# Ranking antibody Fv variants against the fluoride channel FluC

The target is the bacterial fluoride-specific ion channel FluC: MWKDIIYVGIGGGIGSIFRFIVSRVIIRFVNQEWIFTGTLTVNITGCFLIGLLSGWMLSHQPENQLFRLLFIVGFCGGYTTFSTFAFENLRLLETNQRGLFTLYTSLGVALGLIAVWGGMKLTM

The starting binder is an antibody Fv with these VH and VL sequences: VH: QVQLVQSGAEVKKPGSSVKVSCKASGGSPNIPFDSWVRQAPGQGLEYLGWILPLVDTAKYNEKFKGRVTITADKSTSTAYMELSSLRSEDTAVYYCARTEYDLYRYYFVSDYWGQGTMVTVSS VL: DVVMTQSPLSLPVTLGQPASISCRSSQSLKTFYTSNSLYWFQQRPGQSPRRLIYKASKRDSGVPDRFSGSGSGTDFTLKISRVEAEDVGVYYCMQNLQLRITFGQGTKLEIK

This is the structural model for those sequences.
């Protein structure tokens, strides 16, 4: 039990750090109204990564709990964020940016699903 | 609960091919892996291959690579195993099996087997 | 490929007595953490195989408490604490390391 919590914490900490860095880098290159692309980027790349990791794990060590706790639950859990995604969409609705809201939500869901599927396909 | 129903027994000549179907019924939130295993009369179990329908990926036992093809039709919930260039030593009962992967616990939680399909290869 | 070797291949047991089946793999089935990719199957006469044990020691749903699995790495054991008449059949160990499945030879359990 305590070992499990430590592995999730280590992975989650590193994942959150990477989310922070990647999103900061992305938003340096966009206007204020496009700041959500930082979160979009980490969420899509995280979906692709969890697909890669899940496909690899299923092919080689389908019941490896350390791999699951450290990389899937931990890192991918910390690297992606639904709460920021939801908050940013609320902000877009509050500022009457219905077009960007629709685009962000649609791309987040559609590309996220495609990324998970594609990642799994590559490593199965 | 999941039930697996296989196609009926077949008698084949050497050099021909056989395609055995396996239809799954029942619902599950888990990810299915469909495997094929055979058992020659009086012998043990021998693995042929598996398919993960979610990403349409199949892998085969290297002993049978080139002769076995495993496919799935998600619209009918049916898996297929085709074995070509049949020999008399391919006479066996062929089983389909479904092992389900729990996305929340990350391990294989269920194991379902079809009733078996006798394939007889004789001149 | 990983070779799975069972012992004994034939096991006559008196009703109500314990039974023990051994399985050895040619390489470690232990994953990076603590998991073992070792499974036990039962095939009653005239029936399809049925999984009893997964992860070397965990009982599948609906498997009686008298069945237990133990072992790690290369040496594994299936134990039946009190053999019943319905336990007659062939028992197989199976490994699923890297999804390159191989089975042991089978152990035929009989009531003497």
């Amino acid at each position: 039990m305590w070992k499990d919590i430590i592995y999730v914490g280590i992975g989650g900490g590193i994942g959150s750090i990477f989310r922070f860095i990647v999103s900061r880098v992305i938003i340096r290159f966009v206007n204020q109204e496009w700041i959500f692309t930082g979160t979009l980027t980490v969420n899509i790349t995280g979906c692709f990564l969890i697909g890669l990791l899940s496909g690899w794990m299923l092919s080689h060590q389908p019941e490896n709990q350390l791999f699951r706790l450290l990389f899937i639950v931990g890192f991918c859990g910390g690297y992606t964020t639904f709460s920021t995604f939801a908050f940013e969409n609320l902000r877009l609705l509050e500022t009457n940016q219905r077009g960007l809201f629709t685009l962000y939500t649609s791309l987040g869901v559609a590309l996220g699903l495609i990324a998970v599927w594609g990642g799994m396909k590559l490593t199965m | 609960q999941v039930q697996l129903v296989q196609s009926g027994a077949e008698v084949k000549k050497p050099g021909s091919s056989v395609k055995v179907s396996c239809k799954a019924s029942g619902g599950s939130p888990n990810i299915p892996f469909d495997s094929w295993v055979r058992q020659a009369p009086g012998q043990g179990l021998e693995y042929l291959g598996w398919i993960l329908p979610l990403v349409d990926t199949a892998k085969y036992n290297e002993k049978f690579k080139g002769r076995v093809t495993i496919t799935a039709d998600k619209s009918t919930s049916t898996a297929y195993m085709e074995l070509s260039s049949l020999r008399s030593e391919d006479t066996a009962v062929y089983y389909c099996a479904r092992t389900e992967y729990d996305l929340y616990r990350y391990y294989f939680v269920s194991d379902y087997w079809g009733q078996g399909t006798m394939v007889t290869v004789s001149s | 490929d990983v070779v799975m070797t069972q012992s004994p291949l034939s096991l006559p047991v008196t009703l109500g007595q314990p039974a023990s089946i051994s399985c050895r793999s040619s390489q470690s089935l232990k994953t990076f953490y603590t998991s073992n990719s070792l499974y036990w199957f039962q095939q009653r006469p005239g029936q399809s195989p049925r999984r009893l044990i997964y992860k070397a020691s965990k009982r599948d749903s609906g498997v009686p408490d008298r069945f237990s699995g133990s072992g790690s790495g290369t040496d594994f054991t299936l134990k039946i604490s009190r053999v019943e008449a319905e336990d007659v059949g062939v028992y197989y160990c199976m490994q699923n390391l890297q999804l390159r499945i191989t089975f042991g030879q089978g152990t035929k359990l009989e009531i003497k």

The site spans a helix end at target M57–H60, a loop at Q61–N64, and the following helix, which carries Q65 and R68. A second patch consists of target W117, M120 and K121 on another helix, plus the terminal M124. In the starting design, CDR-H2 covers that second patch, while CDR-H3 and the light chain gather around the loop and its flanking helices.

Numbering runs sequentially along each chain and follows no antibody scheme. Every structure and binding outcome here comes from computation, not experiment.

## 1. Heavy-chain Y106→W / light-chain Y33→T

With heavy-chain Y106→W / light-chain Y33→T in place, predicted binding falls relative to the starting design. In CDR-H3, Y106 lies against target M57, R68 and I72 and makes a backbone hydrogen bond to Q65. In CDR-L1, Y33 hydrogen-bonds to target D4 and touches Y7, Q65 and L66.

The candidate cannot be placed reliably, so its contacts are unknown. Tryptophan may be too bulky, or threonine too short, but the pair does not separate those possibilities. The starting design remains the current lead.

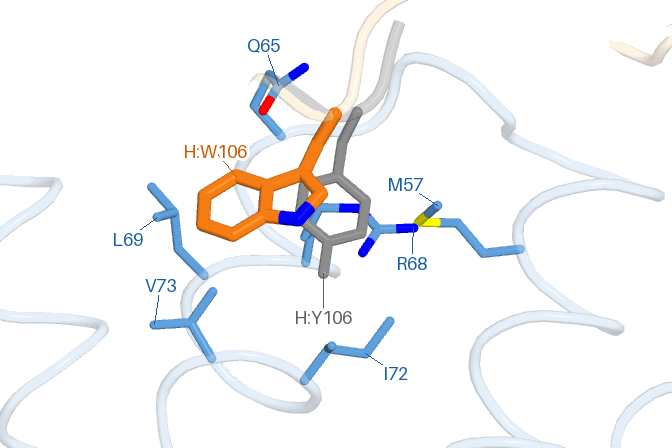
Heavy-chain Y106→W, with the old side chain in gray, the new one in orange, and target M57, Q65, R68, L69, I72 and V73 in blue. Each close-up shows one of several predicted models, with close polar atoms joined by dashes; a bond that most other predictions lack is treated as absent in the text.

## 2. Heavy-chain T57→D / F108→Y

In the heavy-chain T57→D / F108→Y variant, the modelled hold on the target is far weaker. T57 in CDR-H2 originally rests on target M124, and F108 in CDR-H3 on target P62.

Both mutations add polarity next to a nonpolar partner, which could be costly. With no dependable model of the complex, neither can be singled out. Both are dropped.

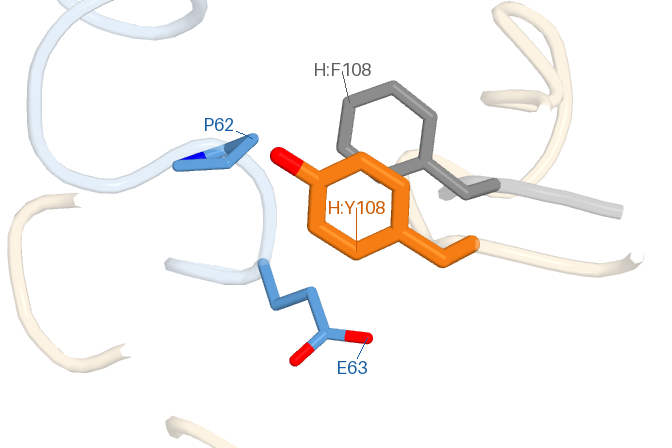
Heavy-chain F108→Y beside target P62 and E63.

## 3. Heavy-chain V55→L / light-chain Y33→L

When heavy-chain V55→L / light-chain Y33→L is introduced, the complex is predicted to be weaker. V55 in CDR-H2 nestles among target W117, M120 and K121, with a backbone hydrogen bond to K121.

Leucine needs more room there, and at light-chain 33 it lacks the hydroxyl for bonding to target D4. Either could matter, but the new arrangement is too uncertain to tell. The current lead stands.

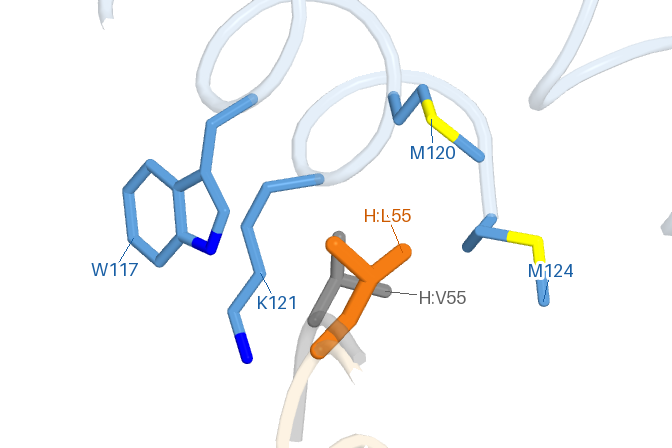
Heavy-chain V55→L with target W117, M120, K121 and M124.

## 4. Heavy-chain Y106→G

With heavy-chain Y106→G in place, computed binding rises. Glycine gives up the ring's contacts with target M57, R68 and I72 but keeps the backbone hydrogen bond to Q65. Heavy-chain Y101 now reaches target M57, and heavy-chain L103 and Y104 gain backbone hydrogen bonds to target R68. Meanwhile, light-chain F32 leaves target L66, and light-chain Y33 loses its bond to target D4.

Removing the ring probably lets the CDR-H3 backbone settle against R68. A side chain with many contacts can still stand in the way of a better arrangement. This candidate becomes the current lead.

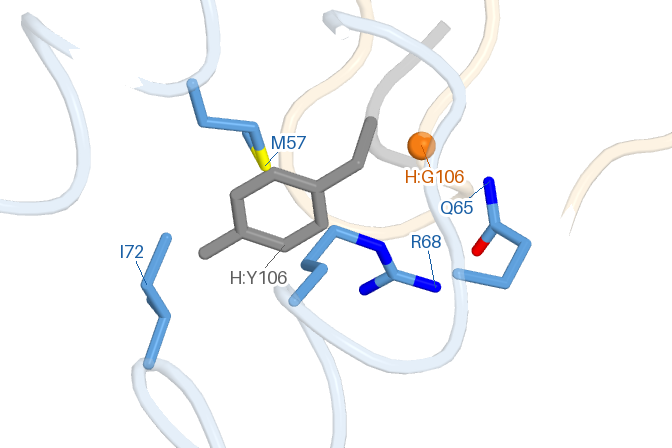
Heavy-chain Y106→G near target M57, Q65, R68 and I72.

## 5. Heavy-chain G106→T / light-chain S37→R

In the heavy-chain G106→T / light-chain S37→R variant, the predicted hold is about unchanged. Threonine leans on target E63 and Q65 in place of glycine's backbone bond. Heavy-chain Y101 loses target M57, and heavy-chain Y104 loses its bond to target R68. In CDR-L1, arginine trades serine's hydrogen bond to target E63 for glancing contact with H60, P62 and E63.

Gains and losses may cancel, and placing arginine near glutamate yields no salt bridge here. Neither mutation is kept.

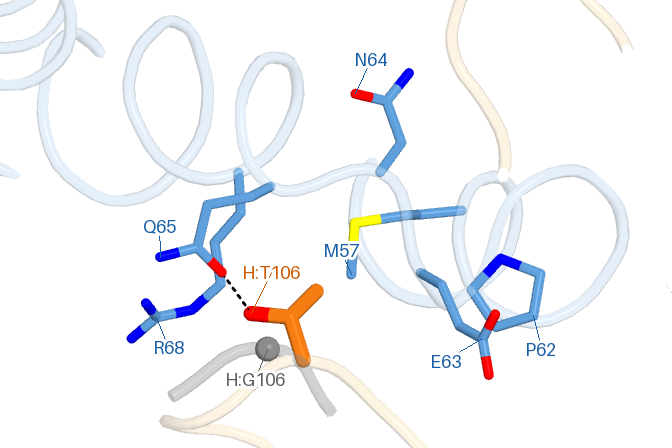
Heavy-chain G106→T with target M57, P62, E63, N64, Q65 and R68.

## 6. Heavy-chain L52→Y

When heavy-chain L52→Y is introduced, the modelled complex is about as tight as before. This CDR-H2 leucine touches target M124, and tyrosine extends that contact to M120. Neighbouring heavy-chain L54, however, shifts from target M120 to W117.

The larger ring seems to redistribute the packing without improving it. The current lead keeps L52.

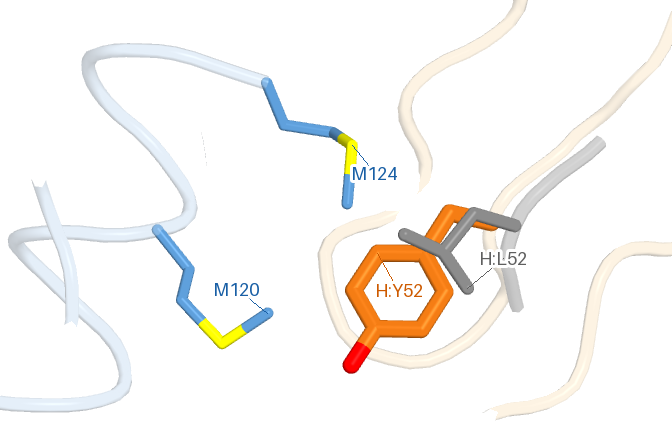
Heavy-chain L52→Y next to target M120 and M124.

## 7. Heavy-chain I31→R / light-chain S37→M

With heavy-chain I31→R / light-chain S37→M in place, predicted binding falls sharply. I31 in CDR-H1 only grazes target L58, while light-chain S37 hydrogen-bonds to target E63.

No trustworthy placement emerges. Methionine cannot replace serine's bond, but candidate 5 loses it too without an overall penalty. The new charge at heavy-chain 31 might disturb its loop, though the known contacts do not explain so large a drop. Both mutations are discarded.

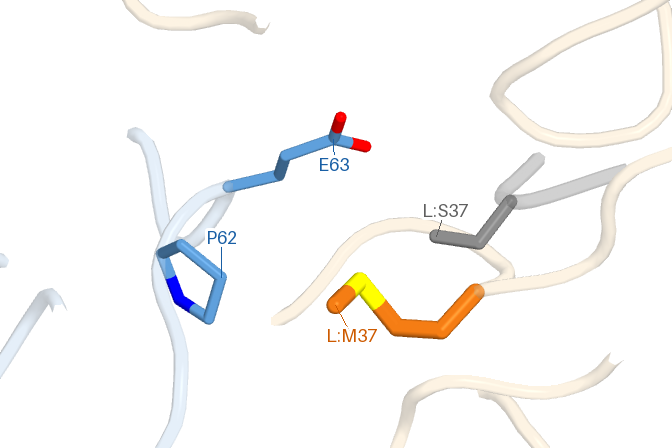
Light-chain S37→M beside target P62 and E63.

## 8. Heavy-chain L52→T / Y107→H

In the heavy-chain L52→T / Y107→H variant, the computed hold is essentially the same. Threonine still meets target M124, as leucine does. In CDR-H3, histidine only brushes target E63, where tyrosine sits against it.

Together with candidate 6, this suggests that heavy-chain 52 accepts quite different side chains while staying in touch with M124. The current lead is unchanged.

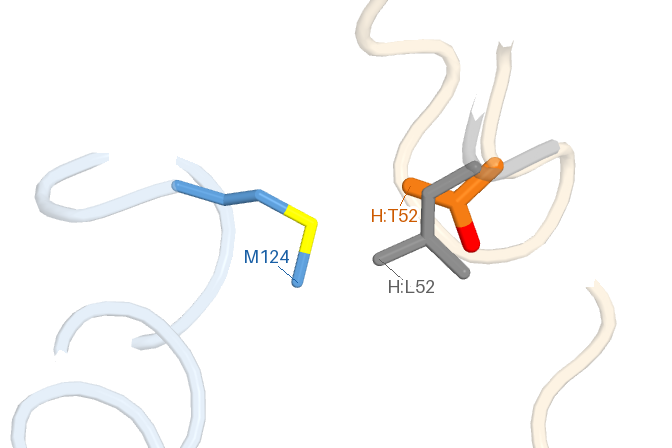
Heavy-chain L52→T with target M124.

## 9. Heavy-chain G106→Y / F108→E

When heavy-chain G106→Y / F108→E is introduced, the complex is expected to be far weaker. In the current lead, G106 makes its backbone bond to target Q65 and F108 covers target P62. The candidate's own contacts cannot be assigned with confidence.

Restoring tyrosine reverses the favorable mutation of candidate 4. Glutamate plausibly adds to the damage by removing a ring from P62 and putting negative charge near target E63. Neither goes forward.

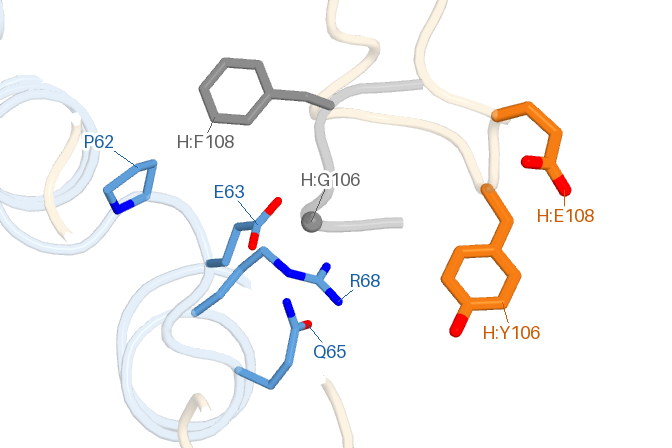
Heavy-chain G106→Y / F108→E laid onto the earlier design's pose, with target P62, E63, Q65 and R68.

## 10. Heavy-chain F108→Y

With heavy-chain F108→Y alone in place, modelled binding falls. Tyrosine retains target P62 and adds E63, and heavy-chain W50 gains target S59. At the other patch, heavy-chain L54 loses its backbone bond to target W117, and heavy-chain V55 loses its packing against target K121.

The extra hydroxyl may nudge the whole Fv at the expense of CDR-H2. It could also account for part of candidate 2's drop, although the background differs. F108 stays.

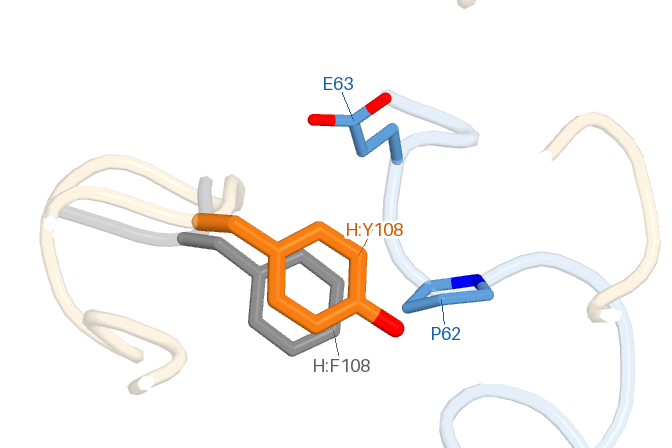
Heavy-chain F108→Y near target P62 and E63.

## 11. Light-chain F32→P / Q98→E

In the light-chain F32→P / Q98→E variant, the predicted hold is stronger. Neither side chain at CDR-L1 position 32 contacts the target steadily. In CDR-L3, Q98 skims target H60, and E98 just as lightly skims S59, H60 and Q61.

The clearer changes lie elsewhere. Heavy-chain W50 gains target S59, heavy-chain T57 hydrogen-bonds to target K121, and light-chain Y33 meets target N64, while light-chain T34 and S37 let go of target E63. The benefit looks indirect, perhaps through proline restricting the loop's shape, but neither mutation is isolated. Both enter the current lead.

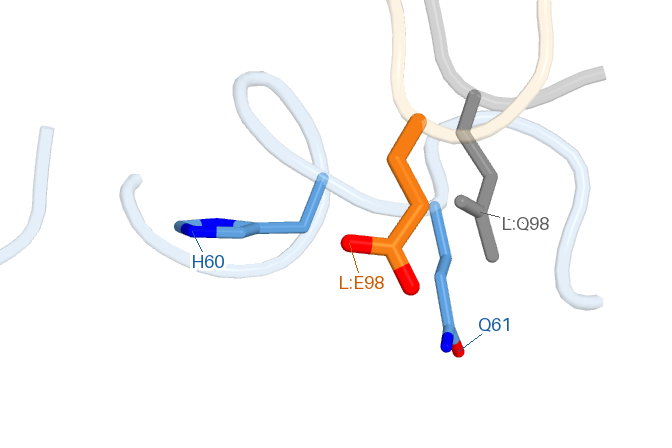
Light-chain Q98→E beside target H60 and Q61.

## 12. Heavy-chain Y107→R / light-chain L99→F

When heavy-chain Y107→R / light-chain L99→F is introduced, the computed complex is tighter. The partners stay the same: heavy-chain 107 lies against target E63, and position 99 in CDR-L3 against target S59 and P62. Heavy-chain Y101 loses target M57.

Arginine may complement the charge of E63, although no salt bridge between them appears, and phenylalanine may cover the proline more fully. The contacts do not settle which matters. The current lead takes both mutations.

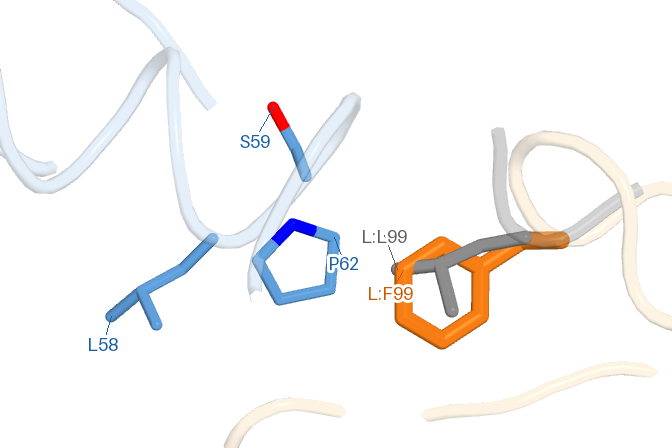
Light-chain L99→F with target L58, S59 and P62.

## 13. Light-chain Y33→I / E98→S

With light-chain Y33→I / E98→S in place, predicted binding falls steeply. Y33 now lies along target Q61 and N64, whereas isoleucine contacts L66 instead. Position 98 stays marginal, moving from target H60 and Q61 to S59 and H60. The salt bridge from light-chain K55 to target E63 disappears, as do the contacts of heavy-chain W50 with target S59 and heavy-chain V55 with target M124.

Tyrosine may brace the polar loop in a way isoleucine cannot. That fits candidates 1 and 3, but each replacement of Y33 comes with a second mutation. The current lead stands.

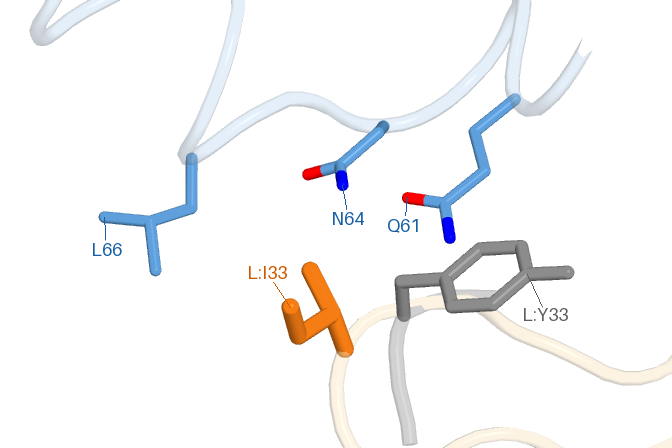
Light-chain Y33→I near target Q61, N64 and L66.

## 14. Heavy-chain V55→E / light-chain E98→Y

In the heavy-chain V55→E / light-chain E98→Y variant, the modelled hold is weaker. E55 preserves valine's backbone bond to target K121 and its contact with M124, but loses M120. Around it, heavy-chain W50 leaves target M124, heavy-chain L54 leaves target M120, and heavy-chain D56 loses its backbone bond to target K121.

Light-chain Y98 makes fuller contact with target Q61, and light-chain F99 adds target H60. These gains apparently fail to offset a charge placed beside the methionines, though the two effects are not separated. Neither mutation is kept.

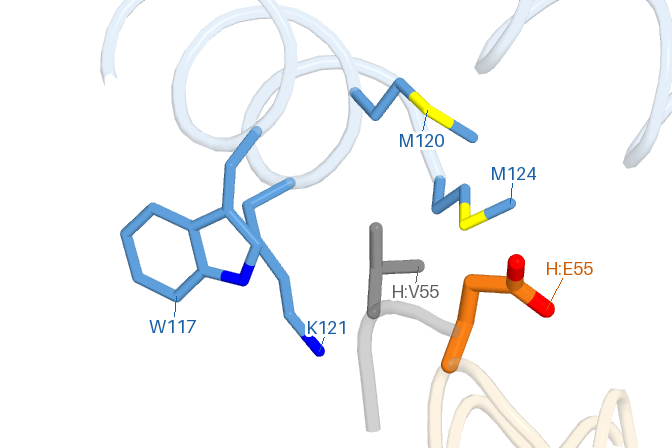
Heavy-chain V55→E with target W117, M120, K121 and M124.

## The best design and what FluC wants from a binder

Candidate 12 ranks highest, with predicted binding far better than the start. It carries heavy-chain Y106→G / Y107→R and light-chain F32→P / Q98→E / L99→F.

Its sequences are: VH: QVQLVQSGAEVKKPGSSVKVSCKASGGSPNIPFDSWVRQAPGQGLEYLGWILPLVDTAKYNEKFKGRVTITADKSTSTAYMELSSLRSEDTAVYYCARTEYDLYRGRFVSDYWGQGTMVTVSS VL: DVVMTQSPLSLPVTLGQPASISCRSSQSLKTPYTSNSLYWFQQRPGQSPRRLIYKASKRDSGVPDRFSGSGSGTDFTLKISRVEAEDVGVYYCMQNLEFRITFGQGTKLEIK

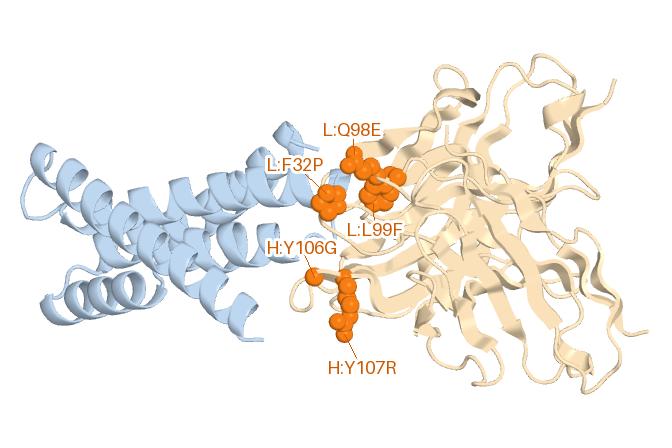
The whole final complex, with the target in pale blue, the binder in pale orange, and side chains that differ from the start as orange spheres.

At target M120, K121 and M124, the predictions favor a largely nonpolar CDR-H2 surface edged with hydrogen bonds. Heavy-chain W50, L52, L54 and V55 cover the methionines, with position 52 tolerant of substitution. Heavy-chain V55, D56 and T57 bond to target K121, and heavy-chain K59 to the backbone of target M124.

Around the target loop, they favor aromatic rings and positive charge. Heavy-chain Y101 and F108 and light-chain F99 surround target P62, and light-chain Y33 lines target Q61 and N64. Target E63 pairs with light-chain K55 and lies against heavy-chain R107. Glycine at heavy-chain 106 has the clearest individual support, apparently because it lets the CDR-H3 backbone bond to target R68 as well as Q65.

The predictions argue against a large ring at heavy-chain 106 and against tyrosine at heavy-chain 108. Less certainly, since the evidence comes from paired mutations, they also disfavor acidic side chains at heavy-chain 55, 57 and 108, and the loss of light-chain Y33.